The target is a lipid-binding hydrolase from Flavobacteriaceae, or possibly one domain of it: MKDITKKLSFLLLGFALMSSLFSCENDDPVADPSNIVVEDITGDWWVIALEPDGETPAYGGDYVQFSTYATAANNTNFWLDDNDLWMELKAKVSLDPSTLTFSSVPDTEELYTGETVTITNGKFTKNSFTTPGSNTVVDEIQFEAEFSWDPGTVYVFKGYERTGKVADDNPHY

The starting design is an 82-residue minibinder: SELEAMRAFVSEAVDVVFDRVPGLDASLIVGVEAEREGLDYDVRIFLRRALDDAQQRSVRQMVKVSLGPGATAEVHFEVVPQ

Backbone model:
């Protein structure tokens, strides 16, 4: 079930890219329906922002749904996006596809607030978390963020891949 | 500012989309205006010439995808007189 939902979201993104490749660019565009560079880490996640101790929910918060997805340029950059929820974070980050680590340039633009953010120590870990509702093994995400509106505080973000099953949705930390 | 950041993001995405759709490139764009409420975008693309239906469909689809999986987008095309 999770794989089908992930494939559907992936197919929509791939369809848009394939549409541009099917045109007059060349006679025989890519045969596969998708060529998304960051395909392996594209998805939806349940992520919590923690205080620098890595344990205490920041501002008494809970899990928020994040999305990771390709930029329009379709390179090794991707959007790290909390969907304009609790912390308000949408920033471009750079993936090392060989290590599945990521980071931003210092003081990169944060698109929801117009402030800046610095993303460090980003990492995806494959098949490392078992969801408590459905016992599905999924990937994990983690990173650190320092926001220009709270300088000197490096928040710790930890999360896991959304399954889309009712048993797993709207988790609590 | 938030508005400036959002408009720069949308404009860059539109430029890239135009360079990827057959028969189009970013030189056709006179300007891009955008508003956002939550994840709902209203995008106006001012053009030197009209797009055909297939081109409009491709641009709408690729812009919507580029704005994010949770986003909605209304994309409007306006031809600017010379």
């Amino acid at each position: 079930m999770k794989d089908i939902t992930k494939k559907l979201s992936f197919l929509l993104l791939g369809f848009a890219l394939m549409s541009s490749l099917f045109s007059c660019e060349n006679d025989d565009p890519v045969a596969d329906p998708s060529n998304i560079v960051v395909e392996d880490i594209t998805g939806d996640w349940w992520v919590i922002a923690l205080e620098p101790d890595g344990e205490t929910p920041a501002y008494g918060g809970d899990y928020v749904q994040f999305s990771t997805y390709a930029t329009a340029a379709n390179n090794t950059n991707f959007w790290l996006d909390d969907n304009d929820l609790w912390m308000e974070l949408k920033a471009k980050v750079s993936l090392d596809p060989s290590t599945l680590t990521f980071s931003s340039v210092p003081d990169t633009e944060e698109l929801y607030t117009g402030e800046t953010v610095t993303i460090t120590n980003g990492k995806f870990t494959k098949n490392s978390f078992t969801t408590p509702g459905s016992n599905t093994v999924v990937d994990e995400i983690q990173f650190e963020a320092e926001f220009s509106w709270d300088p000197g505080t490096v928040y710790v973000f930890k999360g896991y891949e959304r399954t889309g099953k009712v048993a797993d949705d709207n988790p609590h930390y | 500012s938030e508005l400036e950041a959002m408009r720069a993001f949308v404009s860059e995405a539109v430029d890239v989309v135009f360079d990827r759709v057959p028969g189009l490139d970013a030189s056709l764009i006179v300007g891009v205006e955008a508003e956002r409420e939550g994840l709902d975008y209203d995008v106006r693309i001012f053009l030197r010439r009209a797009l055909d239906d297939a081109q409009q469909r491709s641009v709408r689809q690729m812009v919507k995808v580029s704005l994010g999986p949770g986003a909605t987008a209304e994309v409007h095309f306006e031809v600017v007189p010379q």

The site is a patch of target strands and loops. From the binder's first helix, Glu2 and Ala5 lie against the target's Glu109 to Thr113 stretch, Phe9 meets Trp79, Lys90 and Leu111, and Val16 and Arg20 reach Ala72. Binder Arg36 forms a salt bridge with target Asp84, and the backbone of binder Leu67 hydrogen-bonds to target Lys90. No experiment stands behind these structures or the binding outcomes; all are predictions.

The first design swaps binder Glu2 to Leu, at the start of the first helix, where the glutamate rests on target Tyr112 and Thr113. Introducing leucine sharply lowers the predicted affinity, and the binder can no longer be placed reliably. Glutamate suits the beginning of a helix and tolerates solvent, so a hydrophobic replacement may lose on both counts. The starting design remains the running best.

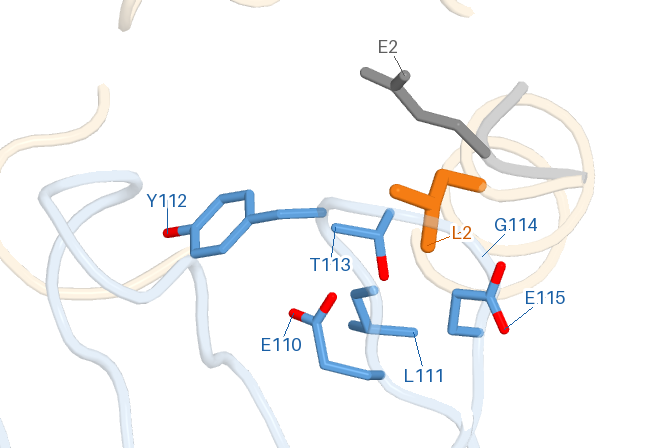
Glu2 to Leu overlaid on the earlier pose, with the old side chain gray, the new one orange and target residues, including Tyr112 and Thr113, blue. Each close-up shows one of several predicted models, with close polar atoms joined by dashes; only those that persist from model to model count as bonds in the text.

Binder Leu39 to Val shortens a loop residue that touches target Asn83 and Tyr112. If you make this swap, predicted binding goes down, and the docking becomes uncertain. Valine may be too short to reach the same surface.

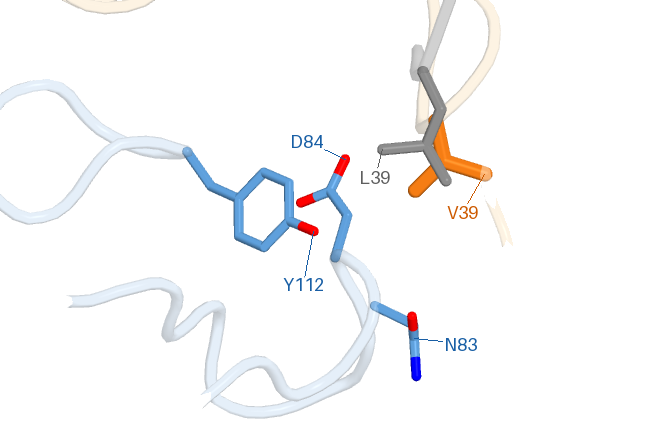
Leu39 to Val, with target Asn83, Asp84 and Tyr112.

The next design pairs binder Arg20 to Met with Gln61 to Met. The arginine hydrogen-bonds to the backbone of target Ala72, while the glutamine, in the second helix, touches target Phe15. The affinity prediction is a steep decline from the running best, with no trustworthy placement. Methionine cannot supply arginine's hydrogen bond, though either swap could be responsible.

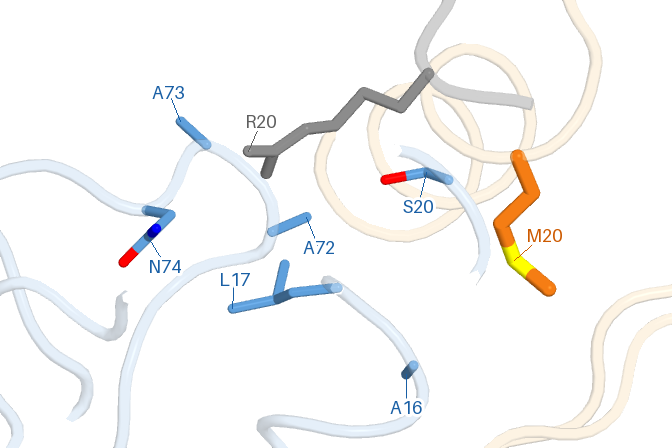
Arg20 to Met, overlaid near target Ala72, Ala73 and Asn74.

Binder Ala5 to Gln and Arg20 to Tyr change the first helix where it meets target Glu109 and Ala72, respectively. Computed binding trails that of the running best by a wide margin. Without a dependable complex, I cannot separate the added bulk at position 5 from the loss of the arginine.

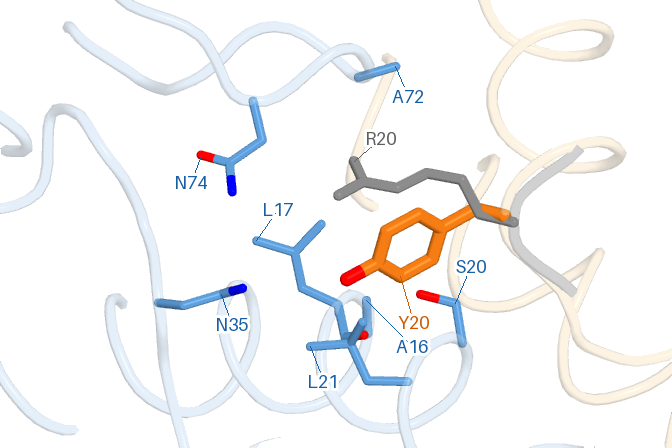
Arg20 to Tyr, overlaid near target Ala72 and Asn74.

Another design combines binder Glu2 to Tyr, Arg20 to Leu and Pro69 to Met. The first two sit at target Tyr112 and Ala72, and the loop proline lies against target Ser67 and Tyr69. Relative to the running best, the set seems to strongly disfavor the modelled complex, leaving no clear docking. Removing two charges and a backbone restraint offers several possible causes.

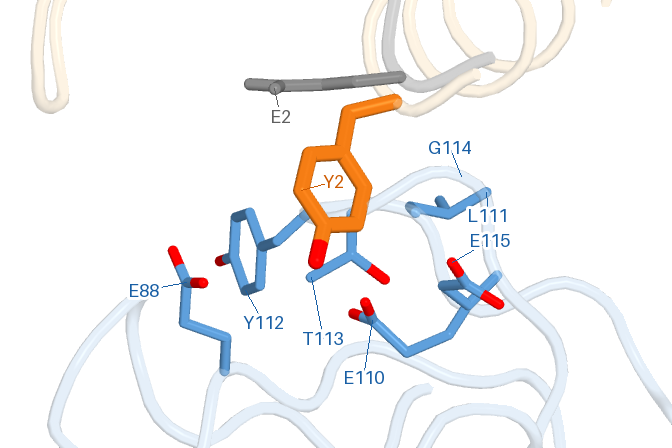
Glu2 to Tyr, overlaid near target Leu111, Tyr112 and Thr113.

Binder Ser1 to Leu alters a terminal residue that grazes target Gly114, and comes with Arg20 to Leu at the Ala72 contact. By the model's reckoning, this is a much weaker binder than the running best. Its position is unresolved; losing arginine's hydrogen bond is a plausible but unproven cause.

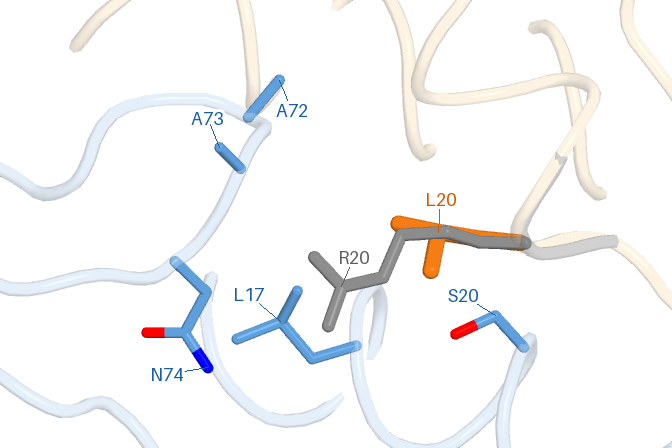
Arg20 to Leu, overlaid near target Ala72, Ala73 and Asn74.

Binder Tyr41 to Arg changes a second-strand residue with no consistent target contact. Introducing arginine greatly lowers the predicted affinity, and no reliable arrangement emerges. The contacts do not explain this, though the ring may support the binder's own fold.

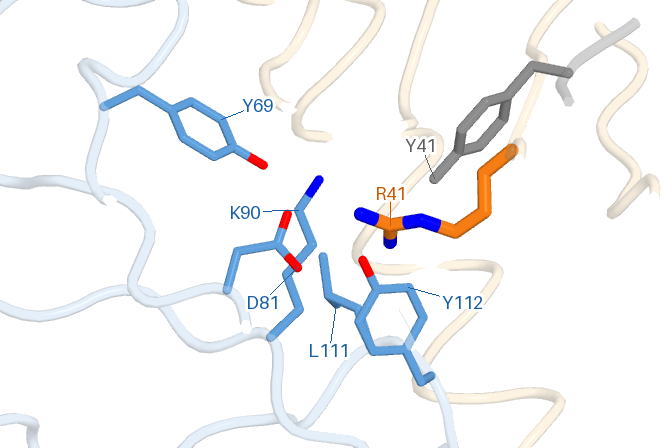
Tyr41 to Arg, overlaid near target Tyr69, Asp81 and Lys90.

Next come binder Glu12 to Asp, Arg20 to Gln and Gln61 to Tyr. The original residues respectively brush target Lys92, bond to Ala72 and touch Phe15. If you make all three swaps, predicted binding goes far down and the placement is doubtful. Shorter polar side chains might fall short of their partners, but no swap is isolated.

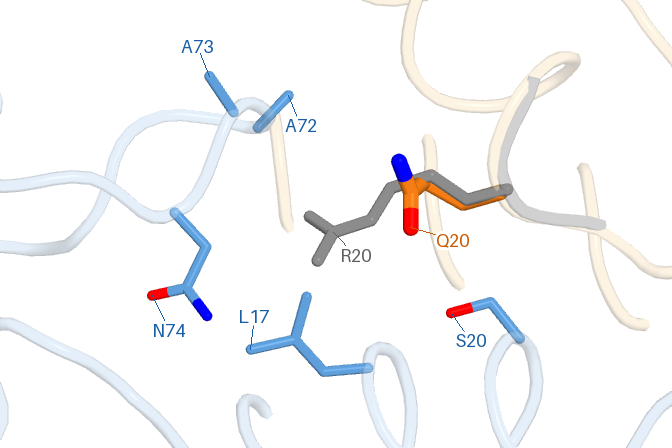
Arg20 to Gln, overlaid near target Ala72, Ala73 and Asn74.

Binder Glu2 to Phe puts a ring where glutamate meets target Tyr112 and Thr113. The computed affinity shows a large decline from the running best, with no settled binding mode. As with leucine, hydrophobic bulk appears a poor substitute for the charge at this helix end.

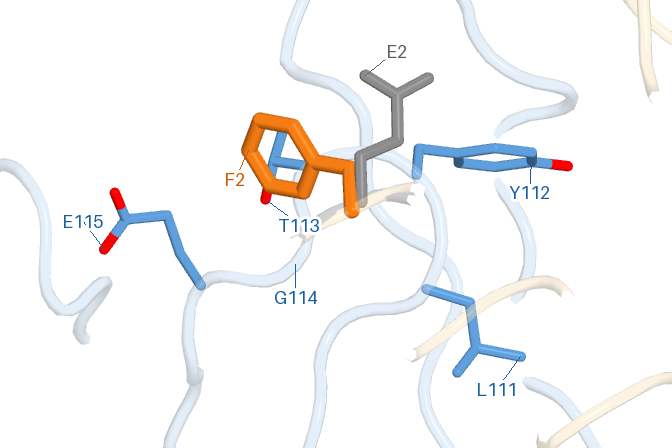
Glu2 to Phe, overlaid near target Tyr112, Thr113 and Gly114.

Binder Arg20 to Tyr now comes alone, replacing the hydrogen-bond donor to target Ala72. Predicted binding falls far behind that of the running best, and the complex is poorly defined. This swap is therefore enough to do the damage, perhaps because a rigid ring cannot follow arginine's flexible path to the backbone.

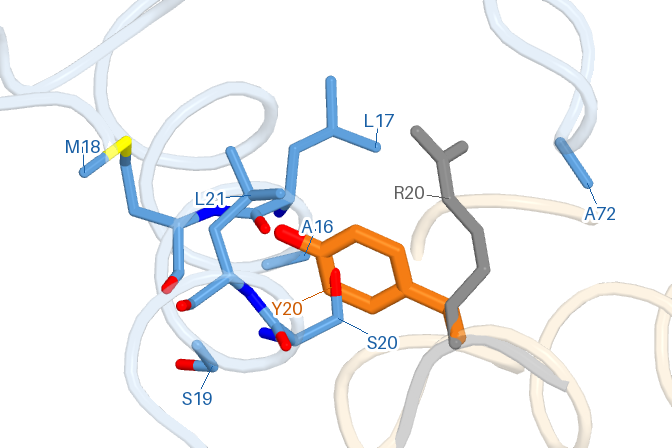
Arg20 to Tyr, overlaid near target Leu17, Ser20 and Ala72.

Binder Glu2 to Ser trims the side chain beside target Tyr112 and Thr113, while Pro22 to Leu changes a loop residue with no regular target partner. Relative to the running best, the pair seems to heavily disfavor complex formation in the prediction. No placement is convincing, and either the lost charge or a looser loop could contribute.

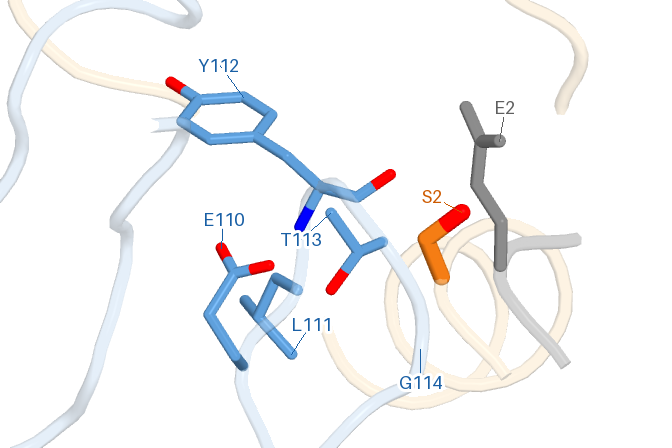
Glu2 to Ser, overlaid near target Tyr112 and Thr113.

Binder Glu2 to Ala again changes the Tyr112 and Thr113 contact. With it come Ala13 to Gly, which skims target Ala72, and Met62 to Phe, which has no steady partner. The model rates this variant far weaker than the running best and cannot dock it securely. Glycine may destabilize the first helix, although the three effects are entangled.

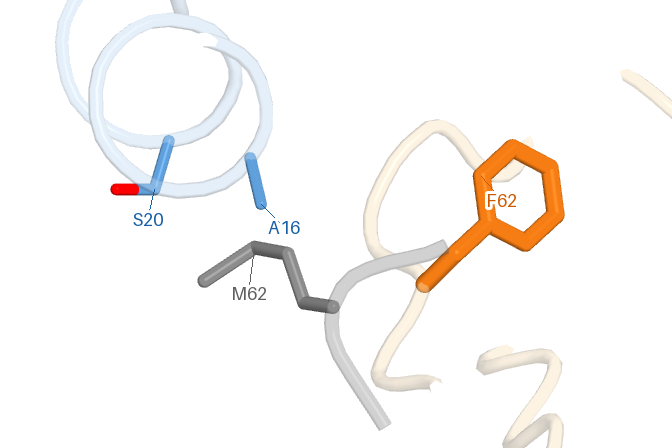
Met62 to Phe, overlaid near target Ala16 and Ser20.

Binder Arg20 to Asn and Val21 to Ser replace the donor to target Ala72 and its loop neighbor, which makes no lasting target contact. Introducing both markedly lowers the expected affinity and leaves the pose uncertain. Asparagine may lack the reach, and serine may weaken packing within the binder.

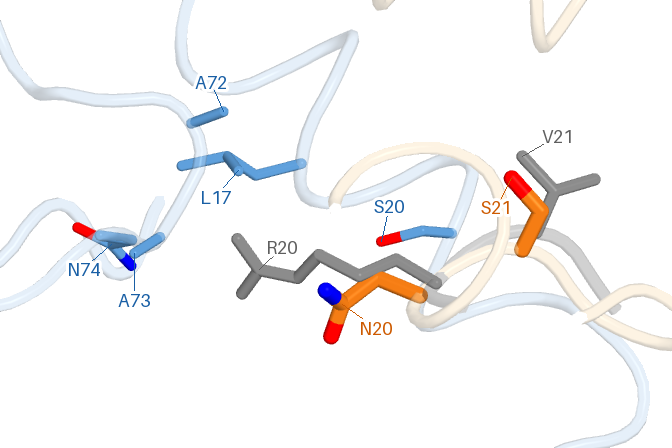
Arg20 to Asn and Val21 to Ser, overlaid near target Ala72 and Asn74.

Binder Val21 to Ala changes only that loop residue, which has no target contact to give up. If you make this swap, predicted binding goes down, again without a reliable pose. Interface contacts offer no explanation, so I suspect a structural role for the valine.

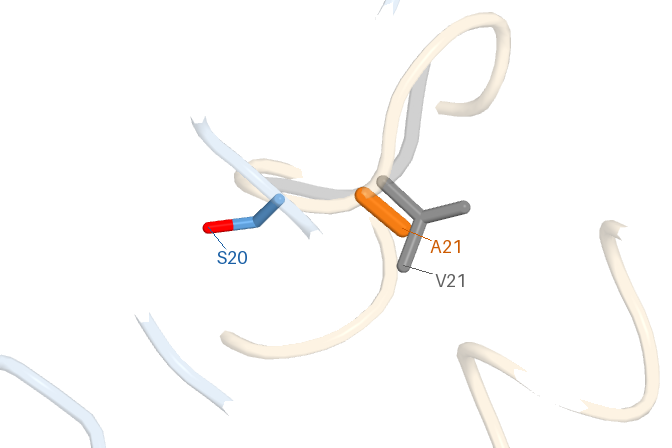
Val21 to Ala, overlaid near target Ser20.

Binder Ala5 to Arg, Val65 to Leu and Gly70 to Arg come together. The alanine touches target Glu109; neither the second-helix valine nor the loop glycine has a steady partner. The affinity prediction is a large improvement over the running best, and all three swaps are carried forward.

The binder shifts, and its Arg5 hydrogen-bonds to the backbone of target Leu111, Tyr112 and Thr113 while lying along Thr113 and Gly114. Binder Leu65 and Gln61 meet target Pro33, Arg70 meets target Asp44 and Gln65, and Val16 gains target Ala73. In exchange, binder Leu67 loses its bond to Lys90, Leu39 leaves Tyr112, and Glu2 leaves Thr113 and approaches the like-charged target Asp84. Arginine's several donors suit a loop's exposed carbonyls, making Arg5 an attractive explanation, but the credit belongs to the set.

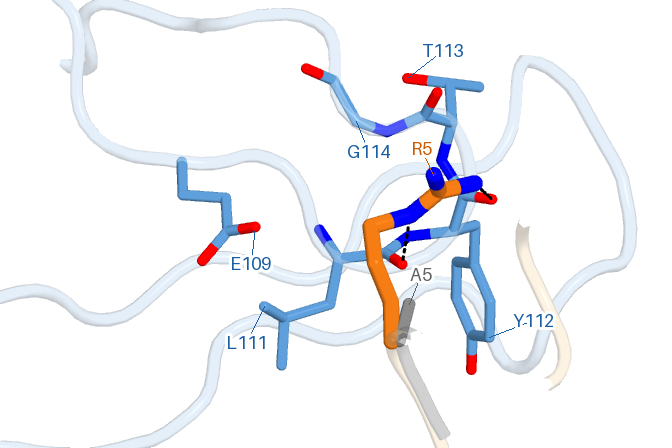
Ala5 to Arg, with the old binder overlaid on the new pose, beside target Glu109 and Leu111 through Gly114.

On this background, binder Val43 to Ile enlarges a second-strand residue with no consistent target contact. Computed binding surpasses that of the running best, so the swap stays. Isoleucine finds no target partner either, and binder Glu2 loses its contact with Tyr112. The contacts do not explain the gain; better internal packing is one possibility.

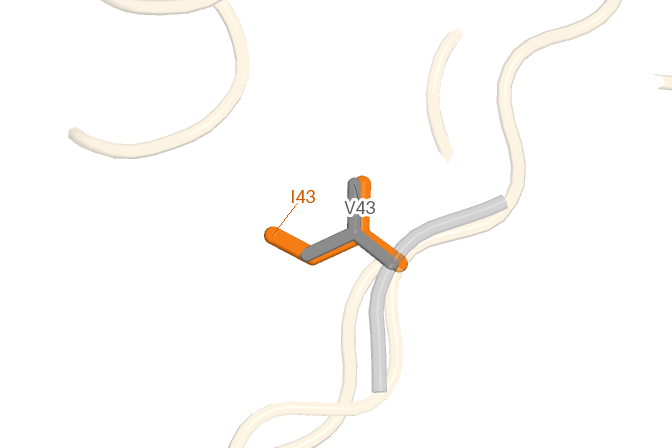
Val43 to Ile, with no target residue close enough to draw.

Binder Phe9 to Trp and Ala13 to Ser both lie in the first helix. The phenylalanine sits against target Trp79, Lys90 and Leu111, and the alanine just reaches Ala72. Relative to the running best, the pair seems to favor the modelled complex, and both are kept. Trp9 retains Lys90 and Leu111 and trades Trp79 for Tyr112, while Ser13 still only grazes Ala72. The broader indole may fit this patch better, though it is not tested alone.

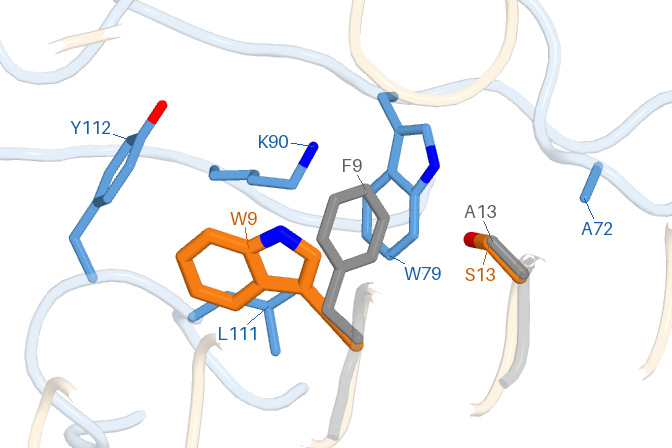
Phe9 to Trp and Ala13 to Ser, with target Ala72, Trp79, Lys90, Leu111 and Tyr112.

Binder Ser66 to Ala removes a hydroxyl from the second helix, where serine rests against target Ala72. By the model's reckoning, this is a far weaker binder than the running best, so serine stays. The pose shifts and Ala66 only brushes target Tyr59. Binder Arg5 loses its bonds to target Leu111 and Tyr112, and Trp9 loses Tyr112, suggesting that the small serine helps seat the whole interface.

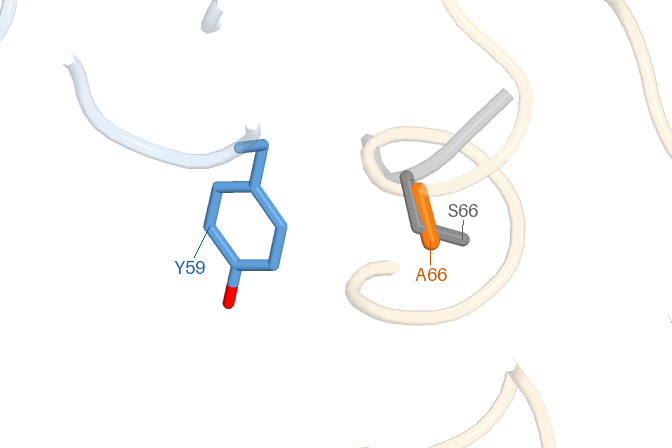
Ser66 to Ala, with the old binder overlaid on the new pose, beside target Tyr59.

The best design overall, predicted to bind far better than the start, carries Ala5 to Arg, Phe9 to Trp, Ala13 to Ser, Val43 to Ile, Val65 to Leu and Gly70 to Arg: SELERMRAWVSESVDVVFDRVPGLDASLIVGVEAEREGLDYDIRIFLRRALDDAQQRSVRQMVKLSLGPRATAEVHFEVVPQ

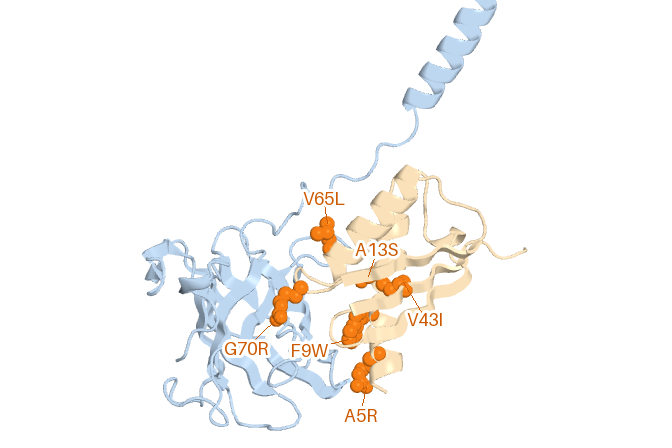
The whole final complex, with the target pale blue, the binder pale orange and side chains that differ from the start as orange spheres.

The predictions favor a binder that holds the target's Leu111 to Gly114 stretch with a long hydrogen-bond donor, Arg5, and covers target Lys90, Leu111 and Tyr112 with a broad aromatic, Trp9. They also favor hydrophobic Leu65 against target Pro33 and long, polar Arg70 against target Gln65, though all four arrive alongside other swaps. Around target Ala72, the preferred binder keeps Val16 for packing, Arg20 for its bond to the backbone and a small hydroxyl at Ser66. Binder Arg36 pairs with target Asp84, while Leu67 and Pro69 hold target Tyr69. Away from the interface, isoleucine is preferred to valine at binder position 43.

The predictions argue against removing the binder's Ser66 hydroxyl, shortening Leu39 or Val21, putting arginine in place of Tyr41, or making Glu2 hydrophobic. Every design that replaces Arg20 also fares much worse, though only tyrosine is tried alone. Apart from Ser66, these warnings come from the starting pose, and the one about Glu2 may not carry over, since that residue ends up beside a like charge.